# Side-chain swaps in a minibinder against a prevent-host-death protein

The target is a prevent-host-death protein from Eubacteriales, possibly a single domain of it: MPVIRPIRELQNTTEISHFAKTLNEPIFITKNGRNDLVLMNDAVYERIMAQNEMYRKLAAAEAEVADGAELLDGMEVLKELRGKYGK

The starting design is a 65-residue minibinder: MSAEEVKRQLRILGENAVGPNPSAAFLYMKRLIRDNVGQMSPDEVNEVLDEAERSYRAVVAAAAQ

In silico complex, binder last:
């Protein structure tokens, strides 16, 4: 469920900042009953951008596979990763 | 990126990898870990590898549907 707050709450910057930091999602700021701004703490922004980058890279991997890249066996991938980076 | 973010992406990958061809998910997983392992402690690496195994099992289960 979206978090919605009126724009006048931005007048108390300390309080809105504390409130935003308790959240793992953006706040939708309304003006005259309409969506106007989106407010989020820096951790939420970084998470959204990292997820966007993830989907972009996954789409690129899908295109590579569709274009004939070698099909990977998940067990072999895990074995390789554990051997290379594991304890 | 941090080990926590890598683990979160691996979890999302396992939850959202749907379809008959999981190879793209495994390619992404391999690259994600390779590109970030240098920023992790040995304990963090082990946690990431455990999450990767969980993600692998989820991807395989979805592909069998």
């Amino acid at each position: 469920m979206p978090v919605i707050r009126p724009i006048r709450e931005l007048q108390n910057t300390t309080e809105i900042s504390h409130f935003a930091k308790t959240l793992n999602e953006p706040i939708f700021i309304t003006k005259n009953g309409r969506n106007d701004l989106v407010l989020m703490n820096d951790a939420v922004y970084e998470r959204i951008m990292a997820q966007n980058e993830m989907y972009r890279k996954l789409a690129a991997a899908e295109a590579e596979v569709a274009d004939g890249a070698e099909l990977l066996d998940g067990m072999e991938v895990l074995k390789e990763l554990r051997g290379k980076y594991g304890k | 990126m941090s080990a926590e973010e890598v683990k979160r992406q691996l979890r999302i990958l396992g939850e959202n990898a749907v379809g008959p061809n999981p190879s793209a998910a495994f390619l992404y997983m391999k690259r994600l870990i390779r590109d970030n392992v240098g920023q992790m402690s040995p304990d963090e690496v082990n946690e990431v590898l455990d999450e990767a195994e969980r993600s692998y099992r989820a991807v395989v289960a979805a592909a069998a549907q």

The site covers two helical stretches of the target and the loop between them. Binder helix 1 lies against target Arg47, Ala50 and Met54. Binder helix 2 runs along target Leu58, Ala61 and loop residue Leu72, forming salt bridges with target Glu64 and Glu80. Binder helix 3 meets target Met75, Leu78, Leu81, Arg82 and Tyr85.

All structures and effects on binding come from a computer model's assessment of the interface, and none is measured. Each round makes one or two swaps in the current lead, initially the starting design, and is compared with it.

Round 1. Ala24Lys underperforms in silico, so the starting design remains the current lead. Binder Ala24, on helix 2, rests against target Ala61 and Glu62. With lysine there, the binder cannot be placed reliably on the target. A long side chain probably does not fit where the helices come so close, even with an acidic neighbour available.

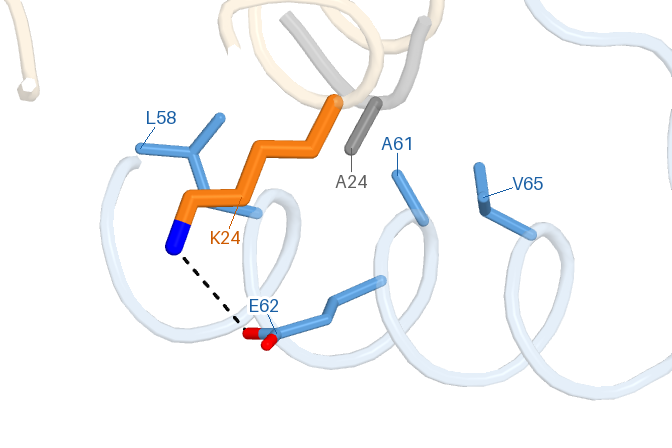
Ala24Lys, with the old side chain in gray, the new one in orange, and target Leu58, Ala61, Glu62 and Val65 in blue. Dashes in these pictures mark polar contacts in a single prediction; the discussion ignores those that don't recur across predictions.

Round 2. With Leu27Arg + Asn46Asp, the modelled interaction gets stronger, and both swaps are carried forward. On helix 2, binder Arg27 keeps the leucine's packing against target Ala61 and Leu72. It adds packing and a salt bridge with target Glu64, plus a hydrogen bond to the backbone of target Glu70. Arginine suits such a mixed surface, having a hydrocarbon stem and a charged tip. Binder position 46, on helix 3, only grazes the target before and after, so Arg27 is the likelier contributor, though neither swap is tested alone.

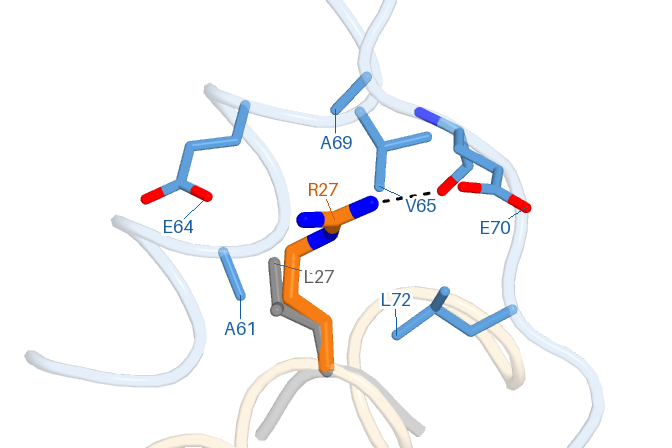
Leu27Arg among target Ala61, Glu64, Glu70 and Leu72.

Round 3. Pro20Val outperforms the current lead in silico and is kept. In the loop after helix 1, binder Pro20 scarcely reaches target Glu62, whereas valine settles against target Leu58. Covering that hydrophobic side chain plausibly explains the gain, which comes even though binder Asn16 loses its hydrogen bond and packing with target Tyr55.

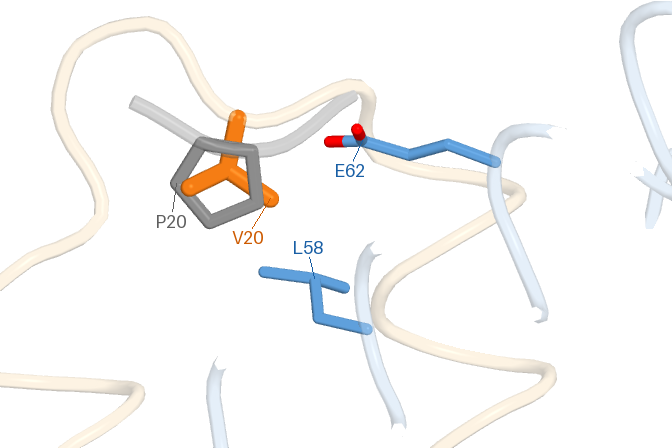
Pro20Val beside target Leu58 and Glu62.

Round 4. Gln9Leu + Asn16Lys leaves the modelled interaction about the same and is not adopted. On helix 1, binder position 9 exchanges contact with target Glu53 for packing on target Ala50, Gln51 and Met54. Binder Lys16, like the asparagine, stays at the margin. Elsewhere, binder Arg8 and Ile12 lose target Ala50, and Arg8 approaches the like charge of target Arg47, so gains and losses may cancel.

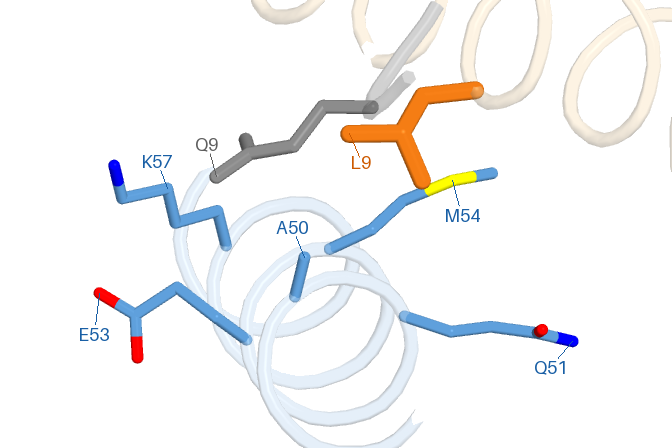
Gln9Leu near target Ala50, Gln51, Glu53 and Met54.

Round 5. Leu13Ile makes the modelled interaction far weaker, and leucine stays. Binder Leu13, on helix 1, lies against target Met54, which isoleucine hardly reaches. Binder Arg8 and Ile12 also lose target Ala50, and binder Arg27 loses target Ala61. The two side chains are equal in size, so shape is the likely cause: isoleucine branches next to the backbone and may seat the helix less well.

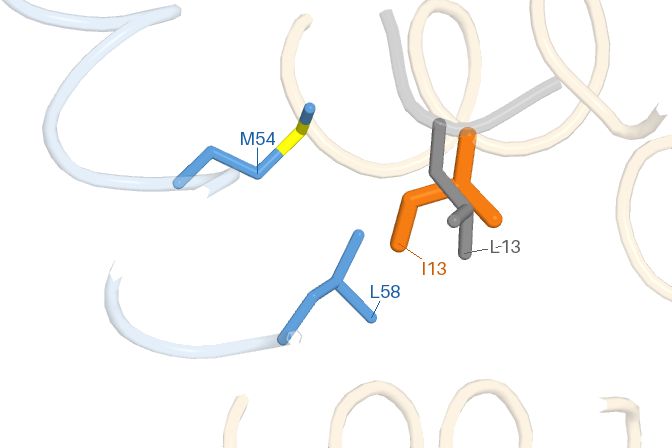
Leu13Ile facing target Met54 and Leu58.

Round 6. Arg31Lys + Arg34Leu, both on helix 2, underperforms in silico and is dropped. Binder Arg31 forms a salt bridge with target Glu64, while the shorter lysine holds no consistent contact. Binder Leu34 packs against target Leu81 and Tyr85, where arginine only brushes the tyrosine. Binder Ser23 also loses its hold on target Leu71 and the Leu72 backbone. These losses may outweigh the new packing, but the two swaps cannot be separated.

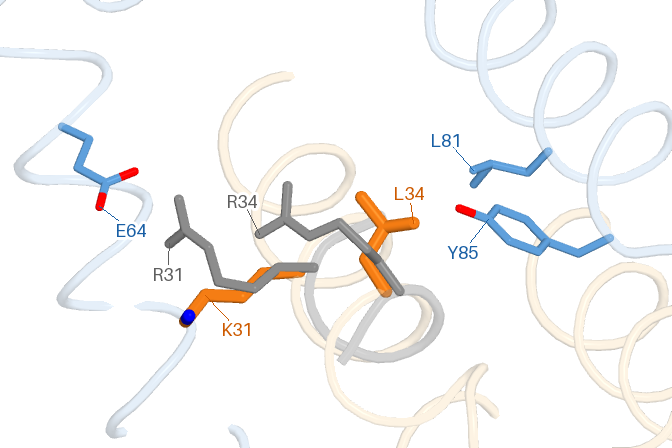
Arg31Lys and Arg34Leu with target Glu64, Leu81 and Tyr85.

Round 7. Gln9Arg + Lys30Leu performs about as well in silico as the current lead, which stands. Binder Arg9 turns a packing contact with target Glu53 into a salt bridge and also touches target Ala50. On helix 2, binder Leu30 keeps the lysine's contact with target Val77 but gives up its salt bridge to target Glu80. One charge pair may simply compensate for the other.

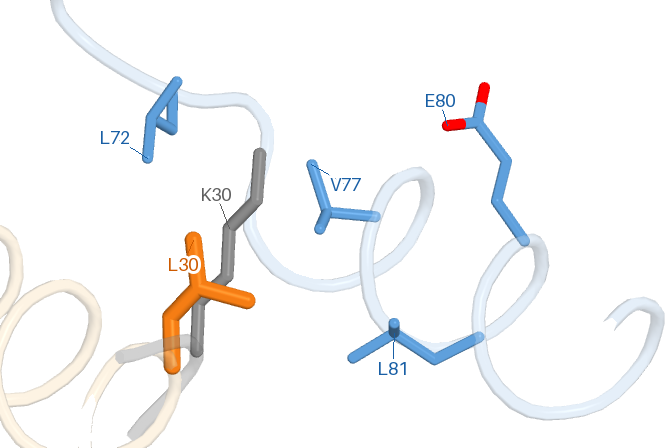
Lys30Leu near target Leu72, Val77, Glu80 and Leu81.

Round 8. After Val45Trp, the modelled interaction gets weaker, so valine is retained. Binder Val45, on helix 3, sits against target Tyr85. Tryptophan keeps that contact, hydrogen-bonds to the same residue's backbone and extends to target Gly86. The added contacts do not explain the decline.

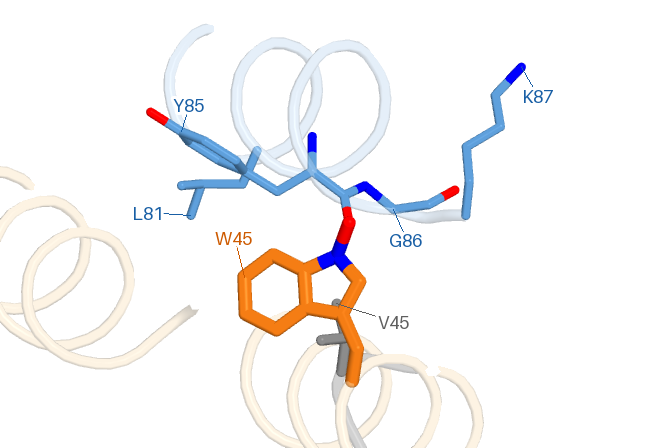
Val45Trp beside target Leu81, Tyr85, Gly86 and Lys87.

Round 9. Val20Ile + Lys30Leu underperforms in silico, and neither swap is kept. Binder Ile20 meets target Leu58 just as valine does, while binder Leu30 again forfeits the salt bridge to target Glu80. Binder Ser23 shifts from target Leu71 and Leu72 to Val65. Unlike in round 7, no new salt bridge offsets the loss, which may account for the difference, although the isoleucine could also contribute.

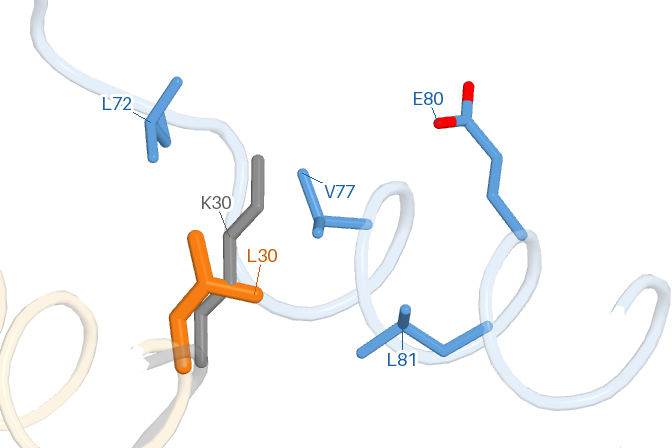
Lys30Leu with target Val77 and Glu80, alongside Leu72 and Leu81.

Round 10. Arg8Tyr + Val20Trp brings no clear change in the modelled interaction and is set aside. On helix 1, binder Tyr8 contacts target Ala50, as the arginine does. Binder Trp20 spreads beyond target Leu58 to Tyr55, Ala59 and Glu62, but the salt bridge between binder Arg27 and target Glu64 disappears. The broader coverage may come at the expense of that nearby pairing.

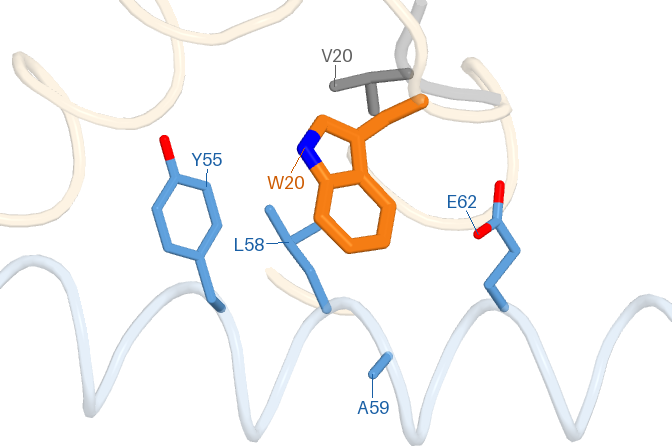
Val20Trp against target Tyr55, Leu58, Ala59 and Glu62.

Round 11. Arg27Pro + Ala52Leu underperforms by a wide margin in silico and is rejected. Binder Pro27 retains only the contact with target Leu72, losing target Ala61, Glu64 and Glu70, and binder Ser23 lets go of the target loop. Binder position 52, on helix 3, remains peripheral as leucine. Proline is the more probable cause, since it removes the arginine's polar bonds and lacks the backbone hydrogen that helps hold a helix together.

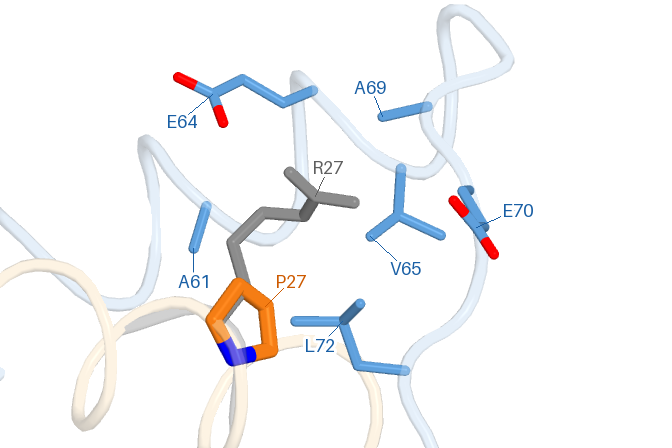
Arg27Pro among target Ala61, Glu64, Glu70 and Leu72.

Round 12. With Glu53Trp, the modelled interaction holds about level, and the current lead is unchanged. Binder Glu53, on helix 3, touches target Leu78 and forms a salt bridge with target Arg82. Tryptophan loses the bridge but covers target Met75 as well as Leu78. Target Arg82 also loses its hydrogen bond to the backbone of binder Leu49 and pairs with binder Asp46, which may cushion the change.

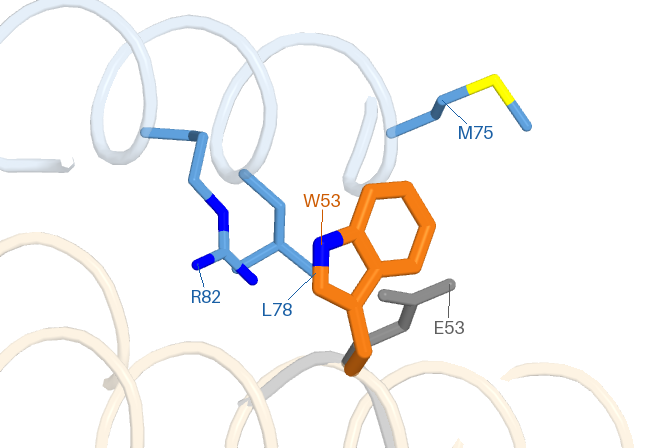
Binder Glu53Trp beside target Met75, Leu78 and Arg82.

Round 13. Met1Trp + Arg27Asn makes the modelled interaction much weaker and is discarded. No dependable arrangement of the complex emerges, so new contacts cannot be read. Binder Met1 only skims target Lys57, whereas Arg27 is closely engaged. Asparagine is probably too short to replace the arginine's bonds to target Glu64 and Glu70, though an effect of the tryptophan is not excluded.

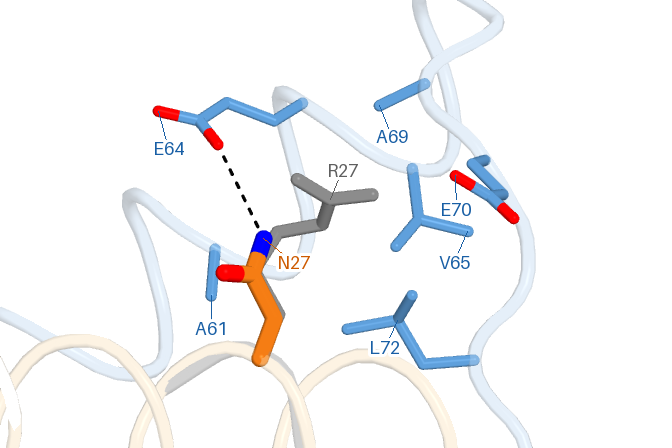
Arg27Asn with target Ala61, Glu64, Glu70 and Leu72.

Round 14. Val37Ala roughly matches the current lead in silico and is not carried forward. Both side chains at this helix 2 position contact target Tyr85. A single methyl group appears to be enough here.

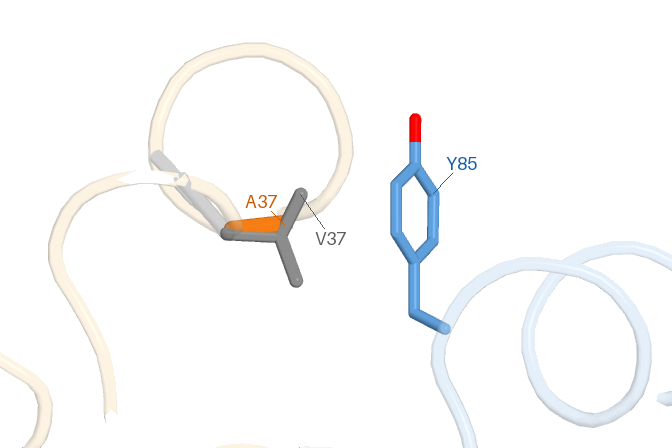
Val37Ala next to target Tyr85.

Round 15. Glu53Tyr has little effect on the modelled interaction, so glutamate stays. Binder Tyr53 keeps the contact with target Leu78 and loses the salt bridge to target Arg82. As in round 12, that arginine releases the backbone of binder Leu49 and pairs with binder Asp46. This suggests that another acid on helix 3 can serve as its partner.

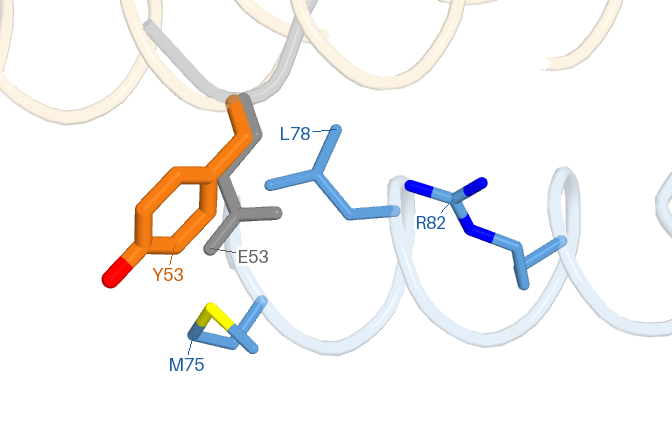
Binder Glu53Tyr near target Met75, Leu78 and Arg82.

Round 16. Ala24Gly + Arg27Tyr underperforms in silico, leaving the current lead in place. Without a methyl group, binder position 24 makes only glancing contact with target Ala61 and Glu62. Binder Tyr27 lies across target Ala61, Glu64, Val65, Ala69 and Leu72 but forms neither of the arginine's polar bonds, and binder Ser23 loses its hydrogen bond to the target loop. Either swap could be responsible, and glycine may also loosen the helix.

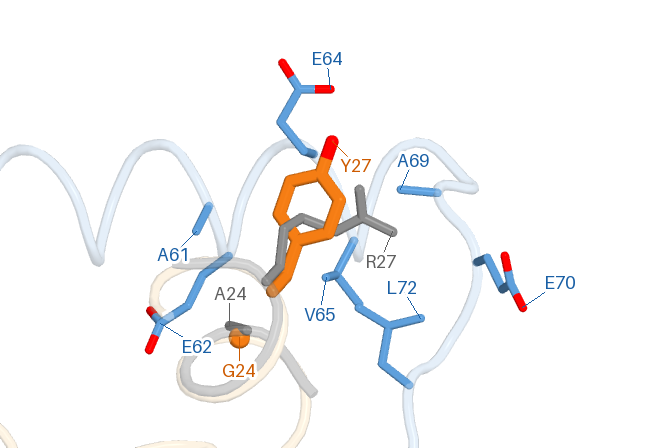
Ala24Gly and Arg27Tyr with target Ala61, Glu62, Glu64, Val65 and Leu72.

Round 17. Arg8Leu strengthens the modelled interaction, and this variant becomes the current lead. Binder Leu8 keeps the contact with target Ala50 and adds target Glu46, while binder Gln9 also comes to rest on target Ala50. Leucine probably fits this patch more snugly, and it removes a positive charge near target Arg47. Charge removal may not be the whole story, since uncharged tyrosine brings no net gain in the pair of round 10.

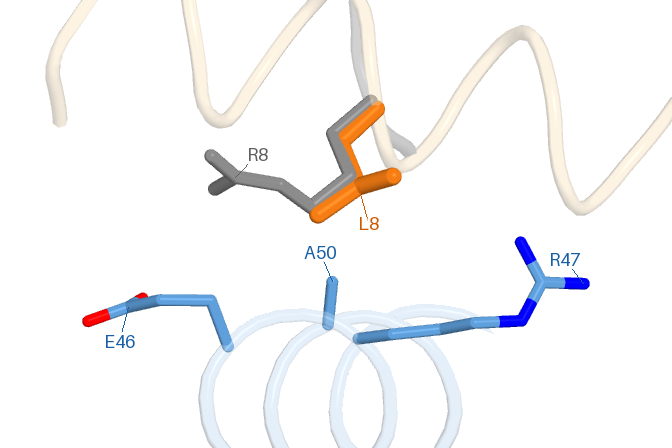
Arg8Leu facing target Glu46, Arg47 and Ala50.

Round 18. Ile12Leu + Glu53Ile is about even with the current lead in silico and is not adopted. On helix 1, binder Leu12 meets target Arg47, Ala50, Gln51 and Met54, just as isoleucine does. Binder Ile53 keeps target Leu78 but loses the salt bridge to target Arg82. Elsewhere, binder Leu13 moves from target Met54 to Leu58, and binder Asn16 regains target Tyr55, so the changes may balance.

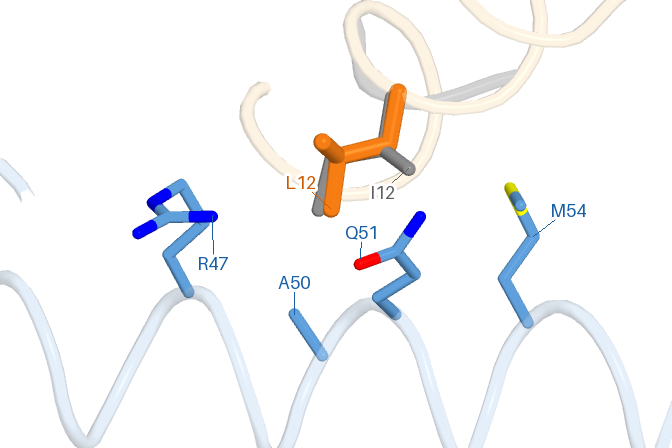
Ile12Leu among target Arg47, Ala50, Gln51 and Met54.

The best design overall is that of round 17, carrying Arg8Leu + Pro20Val + Leu27Arg + Asn46Asp. It far outperforms the starting design in silico, and its interface is predicted with confidence.

Its sequence is: MSAEEVKLQLRILGENAVGVNPSAAFRYMKRLIRDNVGQMSPDEVDEVLDEAERSYRAVVAAAAQ

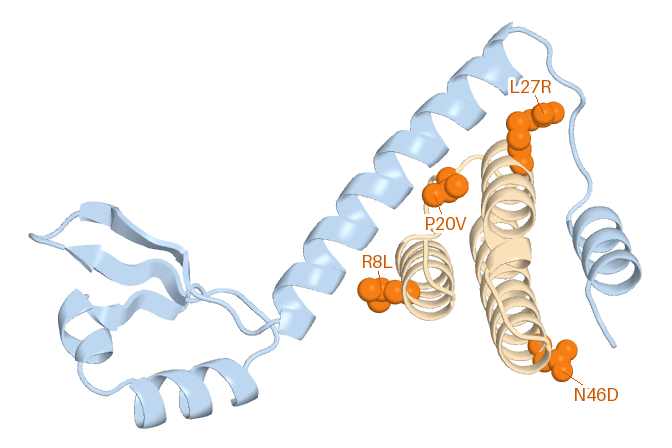
The whole final complex, with the target in pale blue, the binder in pale orange and the side chains that differ from the start as orange spheres.

Against this target, the predictions favor medium-sized aliphatic side chains along helix 1 and the following loop: binder Leu8 on target Glu46 and Ala50, binder Leu13 on target Met54, and binder Val20 on target Leu58. Each is supported by a single swap. On helix 2 they favor alanine at position 24 and, on the evidence of paired swaps, arginine at 27, which combines packing with bonds to target Glu64 and the Glu70 backbone. The best design also keeps salt bridges from binder Lys30 and Arg31 to target Glu80 and Glu64, respectively, and the hydrogen bond from binder Ser23 to target Leu72, which several lower-ranked variants lose.

On helix 3, binder Leu49 and Tyr56 cover the hydrophobic surface around target Leu78 and Leu81, and binder Asp50 pairs with target Arg82, though none of these is varied. Binder position 53 tolerates aromatic side chains, and position 37 on helix 2 accepts alanine.

The predictions disfavor isoleucine at binder position 13, lysine at 24 and tryptophan at 45, as well as every tested pair that replaces Arg27 or Arg31. They give no advantage to bulk alone, and favor side chains that fit the local surface while preserving the polar bonds around the target's central loop.